Side-chain swaps in an antibody Fv modelled against ParB

The binder covers an acidic, largely helical surface of the bacterial chromosome partitioning protein ParB, where glutamates and aspartates lie among a few basic and hydrophobic side chains. Nothing here is measured: structures and binding outcomes alike are computed.

Target sequence: MIKYNYEYTKLGDITYNLLRNPQDIKSYLLEFILKEWEIDRIEAPDQPWTVEWMDSLKAFTFALQQIDLSSIKLKPDLMAYEKDGESFVDDLQERVEEREESFLRGLSFEPLLVNGHNFELMDGYTRYMLFNKYHQKQVYAYVGHDH

Starting Fv: VH: EVQLVESGGGLIQPGGSLRLSCVVSGFTVSRRTMSWIRQAPGKGLEWVSVIDRRGDTYYADSVKGRFTISRDSSQNTLYLQMNSLRAEDTAVYYCARLPSLGNAWGQGTLVTVSS VL: DIQMTQSPSPLSASVGDRVTITCQASQDIIILINWYQQKPGKAPKLLIHDTKKLQAGVPSRFSGSGSGTDFTFTISSLQPEDIATYYCQQRSSYSSTFGGGTKVEIK

A model of the two together, with the target as the first chain:
Amino acid sequence: MIKYNYEYTKLGDITYNLLRNPQDIKSYLLEFILKEWEIDRIEAPDQPWTVEWMDSLKAFTFALQQIDLSSIKLKPDLMAYEKDGESFVDDLQERVEEREESFLRGLSFEPLLVNGHNFELMDGYTRYMLFNKYHQKQVYAYVGHDH
Amino acid sequence: EVQLVESGGGLIQPGGSLRLSCVVSGFTVSRRTMSWIRQAPGKGLEWVSVIDRRGDTYYADSVKGRFTISRDSSQNTLYLQMNSLRAEDTAVYYCARLPSLGNAWGQGTLVTVSS
Amino acid sequence: DIQMTQSPSPLSASVGDRVTITCQASQDIIILINWYQQKPGKAPKLLIHDTKKLQAGVPSRFSGSGSGTDFTFTISSLQPEDIATYYCQQRSSYSSTFGGGTKVEIK
Repeated sequence: MIKYNYEYTKLGDITYNLLRNPQDIKSYLLEFILKEWEIDRIEAPDQPWTVEWMDSLKAFTFALQQIDLSSIKLKPDLMAYEKDGESFVDDLQERVEEREESFLRGLSFEPLLVNGHNFELMDGYTRYMLFNKYHQKQVYAYVGHDH
Repeated sequence: EVQLVESGGGLIQPGGSLRLSCVVSGFTVSRRTMSWIRQAPGKGLEWVSVIDRRGDTYYADSVKGRFTISRDSSQNTLYLQMNSLRAEDTAVYYCARLPSLGNAWGQGTLVTVSS
Repeated sequence: DIQMTQSPSPLSASVGDRVTITCQASQDIIILINWYQQKPGKAPKLLIHDTKKLQAGVPSRFSGSGSGTDFTFTISSLQPEDIATYYCQQRSSYSSTFGGGTKVEIK
């Protein structure tokens, strides 16, 4: 089990748990985010963007950046995704409601995960919606580039 | 078309056990946070238990160690196993999805604990 | 942990009256307050979420307000079909707490 060191930093009204060592960012994402996406790919195989994101995660290098929340773009096909009468957006709204308690209690949040080429949100849709609901202007994100 | 249908209530002696079922249609139980709420005759609502999306469970102090919430994804059913029942557990038991979007309650099932 | 105290209980009013129910939390923390209506023999129905937001299809005569530990539910003009018991709820992912209820009756 890899143990990561965090710095807890407030930006706007959000407390973030930032990886203290920039070299740990990619290994963290591969250990946790890639595993989550593998489960998502199995449970919803009709979501081709998951494979694209997995490939990008493996290929990119990542750096912590402070970016405008308004610059982040949501994947349209994911926001429109629906299966068996259940929509991603409705599920997302419920997830936001559940996570809101953490925000109101002042608990920390991980930075968003953003593709640096097109500013597409790759991970953190619940956090993005929550931060937008509470009018955050700037956010921390791990921004990926392939050089 | 969301429906939650509780069953398994009845008359039981103190110290007995019952398992309540809540059969759900219109959404997937294992993908949602689900709760049991009870209401004693003539009394208010009392939260009993919750199982979250990750499968973590939480209980009111009055039922900890006696009640177990669980779910079965293949049957889309929520359960409440009630052991060591007491007279004060007498209530209508509701299963519910409490978040505001998709808030839904069953009709309730009556559990009476009496000799 | 958190106790929710409702008042008044019960409440008697005439059709057309403005009805006000209060809910007080035992601790001064930021909480999410919901309001439910329950008619005899029926399951509770969510009317208001997040202190002031109406559920879809809920008549506009219902409203909610408040912050901190003090929250208010209002029926601007009581209708005969509004005769019910009303509950506040501090909503939580780990435990939820309901108020004791306020039965609204016709004078």

Numbering is sequential along each chain. Binder residues are marked VH or VL, and unmarked residues belong to ParB. Initially, the VH loops face the stretch from Glu86 to Glu98, while the VL loops cover Glu97 to Leu104. Each variant is made from, and compared with, the best design so far, called the working design.

1. The VL p.Ser93Val variant is predicted to bind more strongly than the starting design. In CDR-L3, serine hydrogen-bonds to the backbone of Glu98. Valine instead rests against that residue and retains the main-chain hydrogen bond to Glu101. The inference is that nonpolar contact serves better here, since even glutamate offers a hydrocarbon stem. This variant becomes the working design.

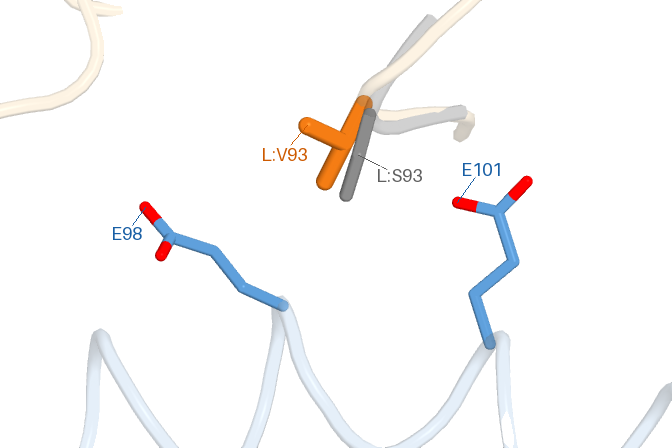
VL p.Ser93Val beside Glu98 and Glu101, with the old side chain gray, the new one orange and target residues blue. Dashes in these pictures mark polar contacts in a single prediction; the text goes by what most predictions agree on, which may be fewer bonds.

2. The binder is changed by VH p.Phe27Ile and VH p.Arg97Met, and severe impairment of binding is predicted. Beforehand, VH Phe27 in CDR-H1 grazes Glu86, and VH Arg97 in CDR-H3 forms a salt bridge with Glu94. The variant cannot be placed reliably on ParB. Methionine's lack of charge is a plausible cause, but the swaps are not tested separately.

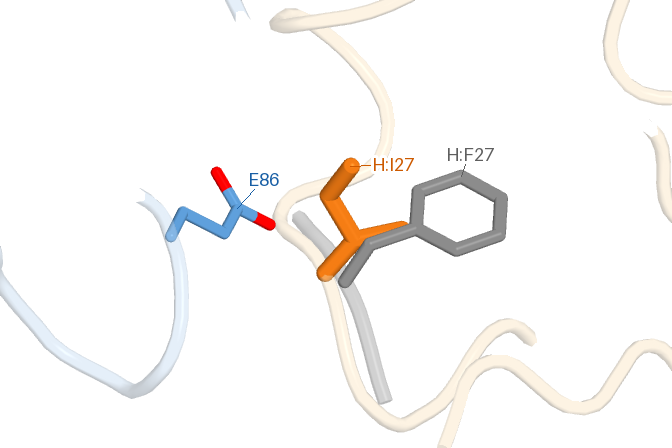
VH p.Phe27Ile near Glu86, with the variant overlaid on the earlier pose.

3. Against the working design, VL p.Ser92Leu is predicted to make a far poorer binder. This CDR-L3 serine hydrogen-bonds to Glu101, and with leucine no dependable binding geometry emerges. The missing hydroxyl, the added bulk or both may be responsible.

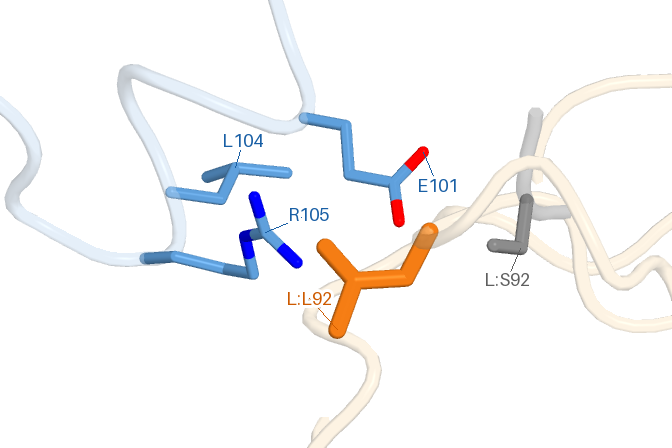
VL p.Ser92Leu, overlaid on the earlier pose, with Glu101, Leu104 and Arg105.

4. With VH p.Arg53Lys, predicted binding is diminished. The CDR-H2 arginine forms salt bridges with Asp91, Glu94 and Glu98 and lies against Arg95, despite their like charges. Lysine keeps the Asp91 bridge and the unfavorable nearby charge but loses the close fit to Arg95; VL Val93 also loses its bond to Glu101. Positive charge alone apparently cannot replace the broad, flat guanidinium group.

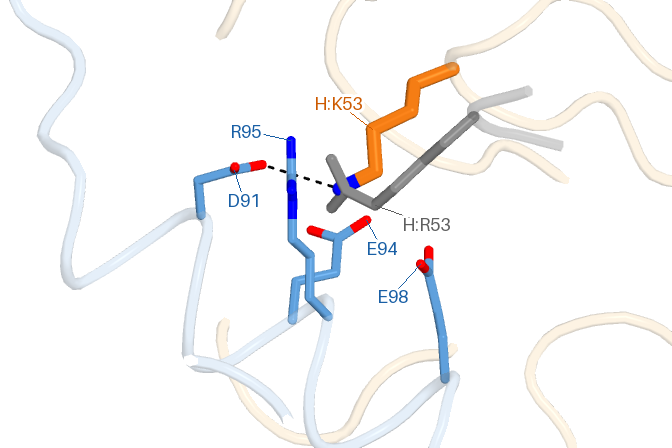
VH p.Arg53Lys among Asp91, Glu94, Arg95 and Glu98.

5. The VL p.Ser92Ile variant is expected to bind less strongly than the working design. A main-chain hydrogen bond to Glu101 replaces the one from the serine side chain, and neighboring VL Val93 loses contact with Glu98. A larger hydrophobic residue again seems to suit this polar spot poorly.

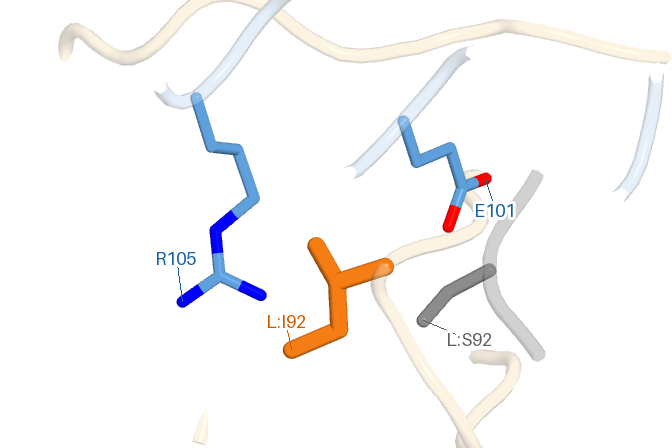
VL p.Ser92Ile with Glu101 and Arg105, the old binder overlaid on the new pose.

6. The swap VH p.Arg53Tyr has essentially no net effect on predicted binding. Tyrosine gives up the salt bridges to Asp91, Glu94 and Glu98, but still lies against Arg95, now without charge repulsion. These effects may cancel. Taken with the lysine result, this suggests that a flat side chain matters more here than a charged one. The working design is unchanged.

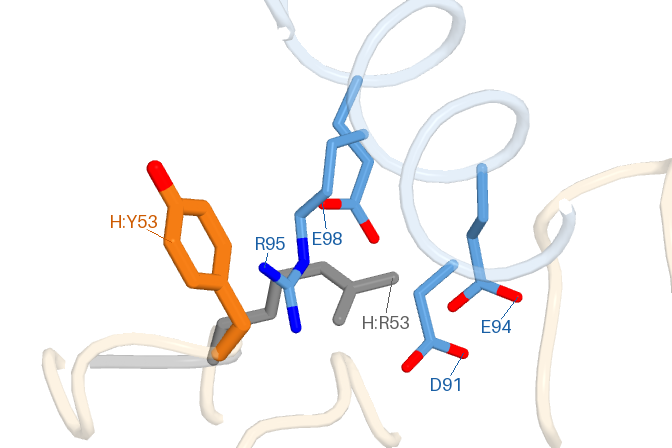
VH p.Arg53Tyr among Asp91, Glu94, Arg95 and Glu98.

7. Against the working design, VH p.Gly102Arg is predicted to leave binding about the same. The CDR-H3 glycine has no stable contact, and arginine only brushes Asp90. Nearby, VH Ser100 exchanges its hydrogen bonds to Glu97 for bonding to Glu94. The added charge finds no salt bridge, which may explain the lack of benefit, and the swap is not adopted.

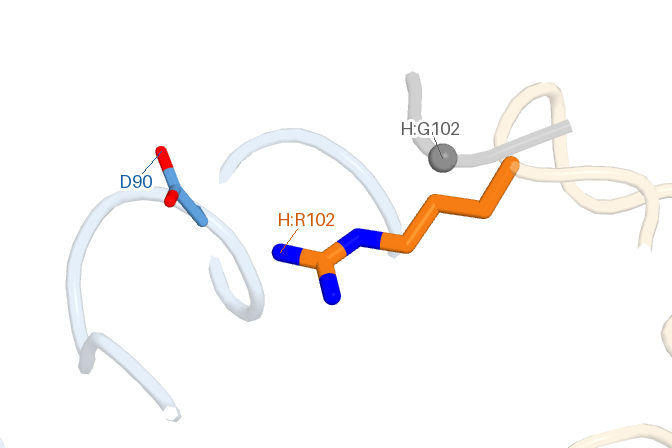
VH p.Gly102Arg near Asp90.

8. With VH p.Ser100Gly and VL p.Ser92Asn together, modelled binding is greatly diminished. In CDR-H3, glycine keeps the main-chain bond to Glu97 but has no hydroxyl to offer it. In CDR-L3, asparagine loses the bond to Glu101 and only skims that residue and Arg105. VL Arg91 and VL Val93 also lose hydrogen bonds. The damage cannot be assigned to either swap alone.

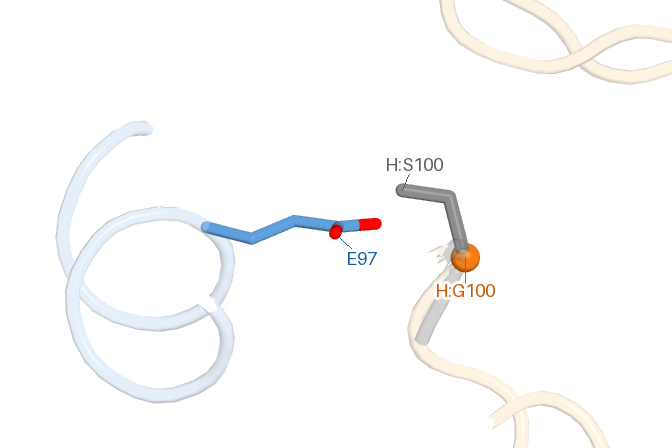
VH p.Ser100Gly beside Glu97.

9. The VL p.Ile30Ser variant is predicted to bind about as strongly as the working design. In CDR-L1, isoleucine sits against Leu104, which serine scarcely reaches. Adjacent VL Ile31 takes up the hydrophobic contact, probably compensating. The swap is not retained.

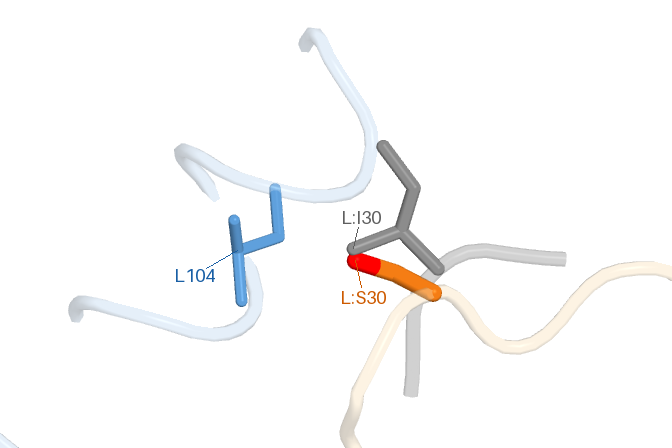
VL p.Ile30Ser beside Leu104.

10. The binder is changed by VH p.Arg53Tyr and VH p.Gly102Arg together, and predicted binding is enhanced. Tyrosine again trades salt bridges for uncharged contact with Arg95. VH Arg102, where glycine made no lasting contact, now bridges Glu86, Asp91 and Glu94 and rests on Asp90. The pose shifts, bringing VH Arg31 to Glu36 and VH Ser30 to Glu43. Neither swap helps alone, so perhaps removing one arginine frees acidic partners for the other. Both enter the working design.

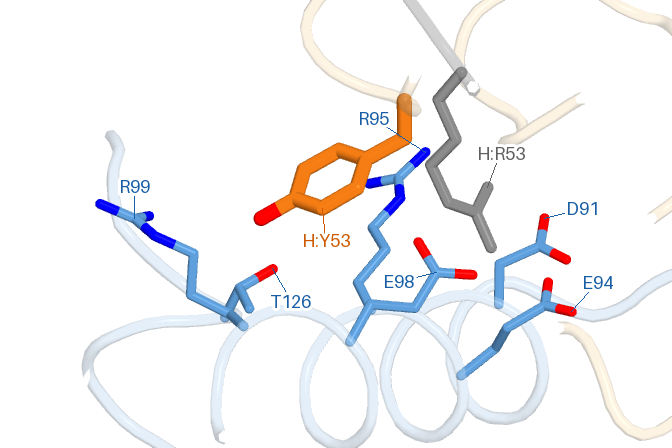
VH p.Arg53Tyr with Asp91, Glu94, Arg95, Glu98, Arg99 and Thr126.

11. Against this new working design, VL p.Ser92Leu is predicted to give a much poorer binder. Serine still hydrogen-bonds to Glu101, and the leucine variant again has no trustworthy placement. The VH changes evidently do not relax the preference at this position.

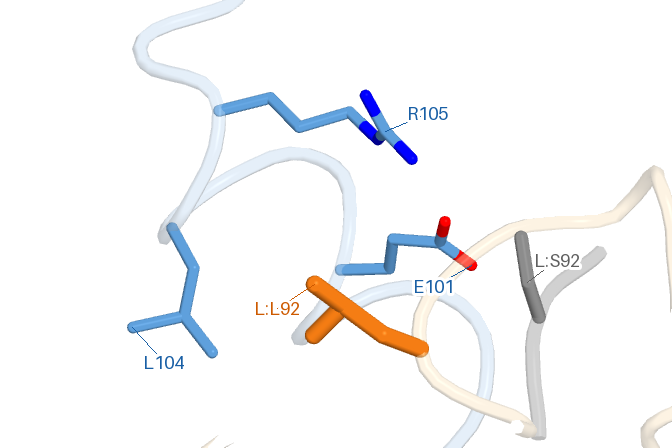
VL p.Ser92Leu near Glu101, Leu104 and Arg105, superposed on the earlier pose.

12. With VH p.Arg102Asn, predicted binding is roughly preserved. Asparagine abandons the salt bridges to Glu86, Asp91 and Glu94, keeping only faint contact with Glu94. VH Arg97 loses a bridge to Asp91, while VH Thr28 gains a hydrogen bond to Glu86. The contacts do not readily explain this tolerance, which cautions against crediting the gain in variant 10 to the new salt bridges. Arginine stays in the working design.

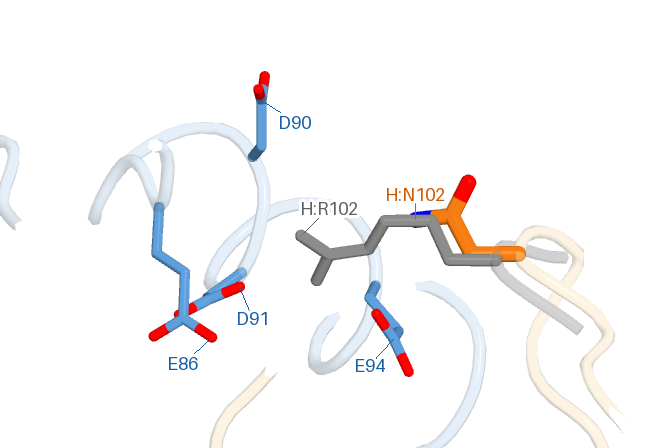
VH p.Arg102Asn with Glu86, Asp90, Asp91 and Glu94.

13. The VH p.Leu98Gly variant is predicted to bind more strongly than the working design. The CDR-H3 leucine has no persistent target contact, and glycine only just reaches Glu98, but the pose shifts. VH Thr28 now hydrogen-bonds to Glu43 in place of VH Ser30, VH Arg31 settles against Ile39, and VH Arg32 releases Glu86. The benefit is probably indirect, with less bulk or greater loop flexibility allowing the binder to reseat. The swap is carried forward.

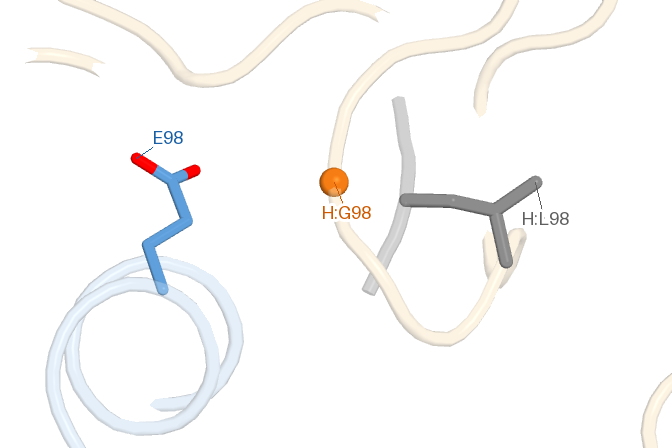
VH p.Leu98Gly near Glu98, the old binder overlaid on the new pose.

14. The swap VL p.Ser92Ile now brings a large predicted impairment. Isoleucine exchanges the Glu101 hydrogen bond for contact with Leu104, and across the interface VH Thr28 and VH Arg31 lose Glu43 and Ile39, respectively. The new hydrophobic contact apparently cannot make up for the polar anchor.

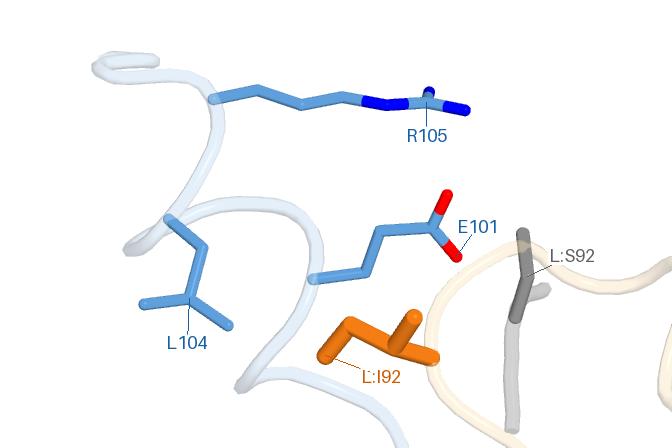
VL p.Ser92Ile with Glu101, Leu104 and Arg105.

15. Against the working design, VL p.Arg91Phe is expected to yield a far poorer binder. The CDR-L3 arginine lies along Glu97 and forms salt bridges with it and Glu100, although Lys133 is close. Phenylalanine makes only marginal contact with Glu97, and VH Arg32 loses its bridge to Glu98. Unlike VH position 53, this site seems to need the charge.

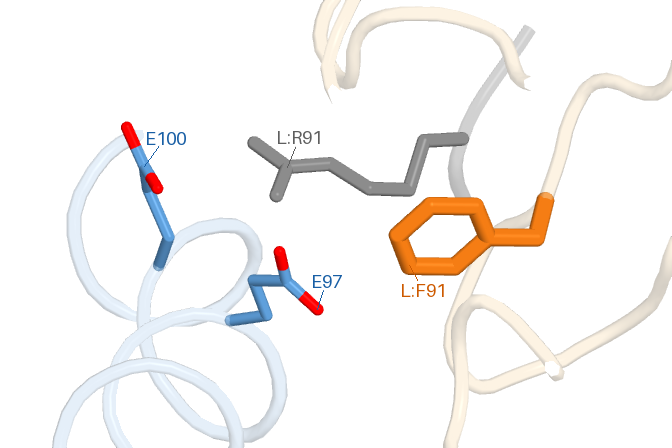
VL p.Arg91Phe beside Glu97 and Glu100.

16. With VH p.Arg32Lys and VH p.Tyr53Gly, predicted binding is sharply diminished. The CDR-H1 arginine bridges Asp91, Glu94 and Glu98 and lies against Arg95, whereas lysine pairs with Glu86 instead. Glycine forfeits the contacts that tyrosine now makes with Glu98 and Arg99. CDR-H1 also loses its hold on Ile39 and Glu43. Either swap could contribute, and neither is kept.

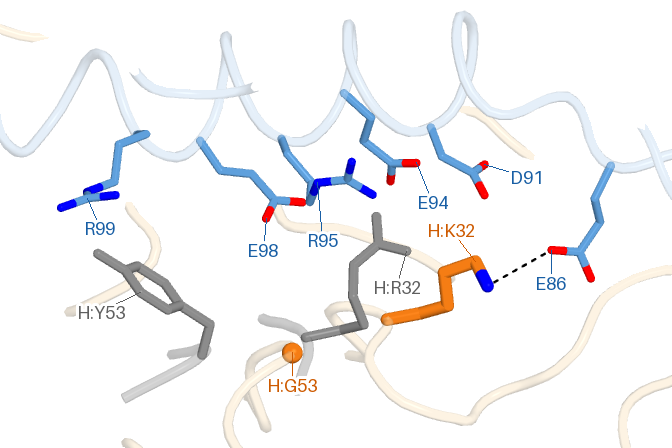
VH p.Arg32Lys and VH p.Tyr53Gly with Glu86, Asp91, Glu94, Arg95, Glu98 and Arg99.

The best design overall is variant 13, which carries VH p.Arg53Tyr, VH p.Leu98Gly, VH p.Gly102Arg and VL p.Ser93Val. It is predicted to bind far better than the starting Fv, and its interface is modelled with confidence.

Final Fv: VH: EVQLVESGGGLIQPGGSLRLSCVVSGFTVSRRTMSWIRQAPGKGLEWVSVIDYRGDTYYADSVKGRFTISRDSSQNTLYLQMNSLRAEDTAVYYCARGPSLRNAWGQGTLVTVSS VL: DIQMTQSPSPLSASVGDRVTITCQASQDIIILINWYQQKPGKAPKLLIHDTKKLQAGVPSRFSGSGSGTDFTFTISSLQPEDIATYYCQQRSVYSSTFGGGTKVEIK

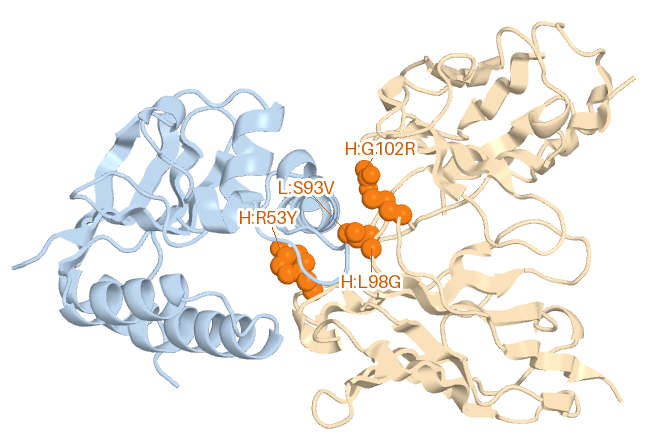
The final complex, with ParB pale blue, the binder pale orange and the side chains that differ from the start as orange spheres.

On this surface, the predictions favor arginines and small hydrogen-bond donors directed at the acidic helix from Asp91 to Glu101. The clearest preferences are VL Arg91, facing Glu97 and Glu100, and VL Ser92, bonding to Glu101. VH Arg32, VH Arg97 and VH Ser100 also engage these acids, although they are swapped only alongside other residues. VH Thr28 and VH Arg31 extend the interface to the helical patch from Glu36 to Glu43.

Around these anchors, the predictions favor valine at VL 93, glycine at VH 98 and a broad side chain at VH 53, where tyrosine helps once VH Gly102 is also replaced. VH 102 accepts arginine or asparagine, and VL 30 tolerates serine, at least before the pose shifts. They disfavor bulky hydrophobic residues at VL 91 and VL 92, and lysine in place of arginine at VH 53. Despite the acidity of the surface, added positive charge does not by itself improve predicted binding.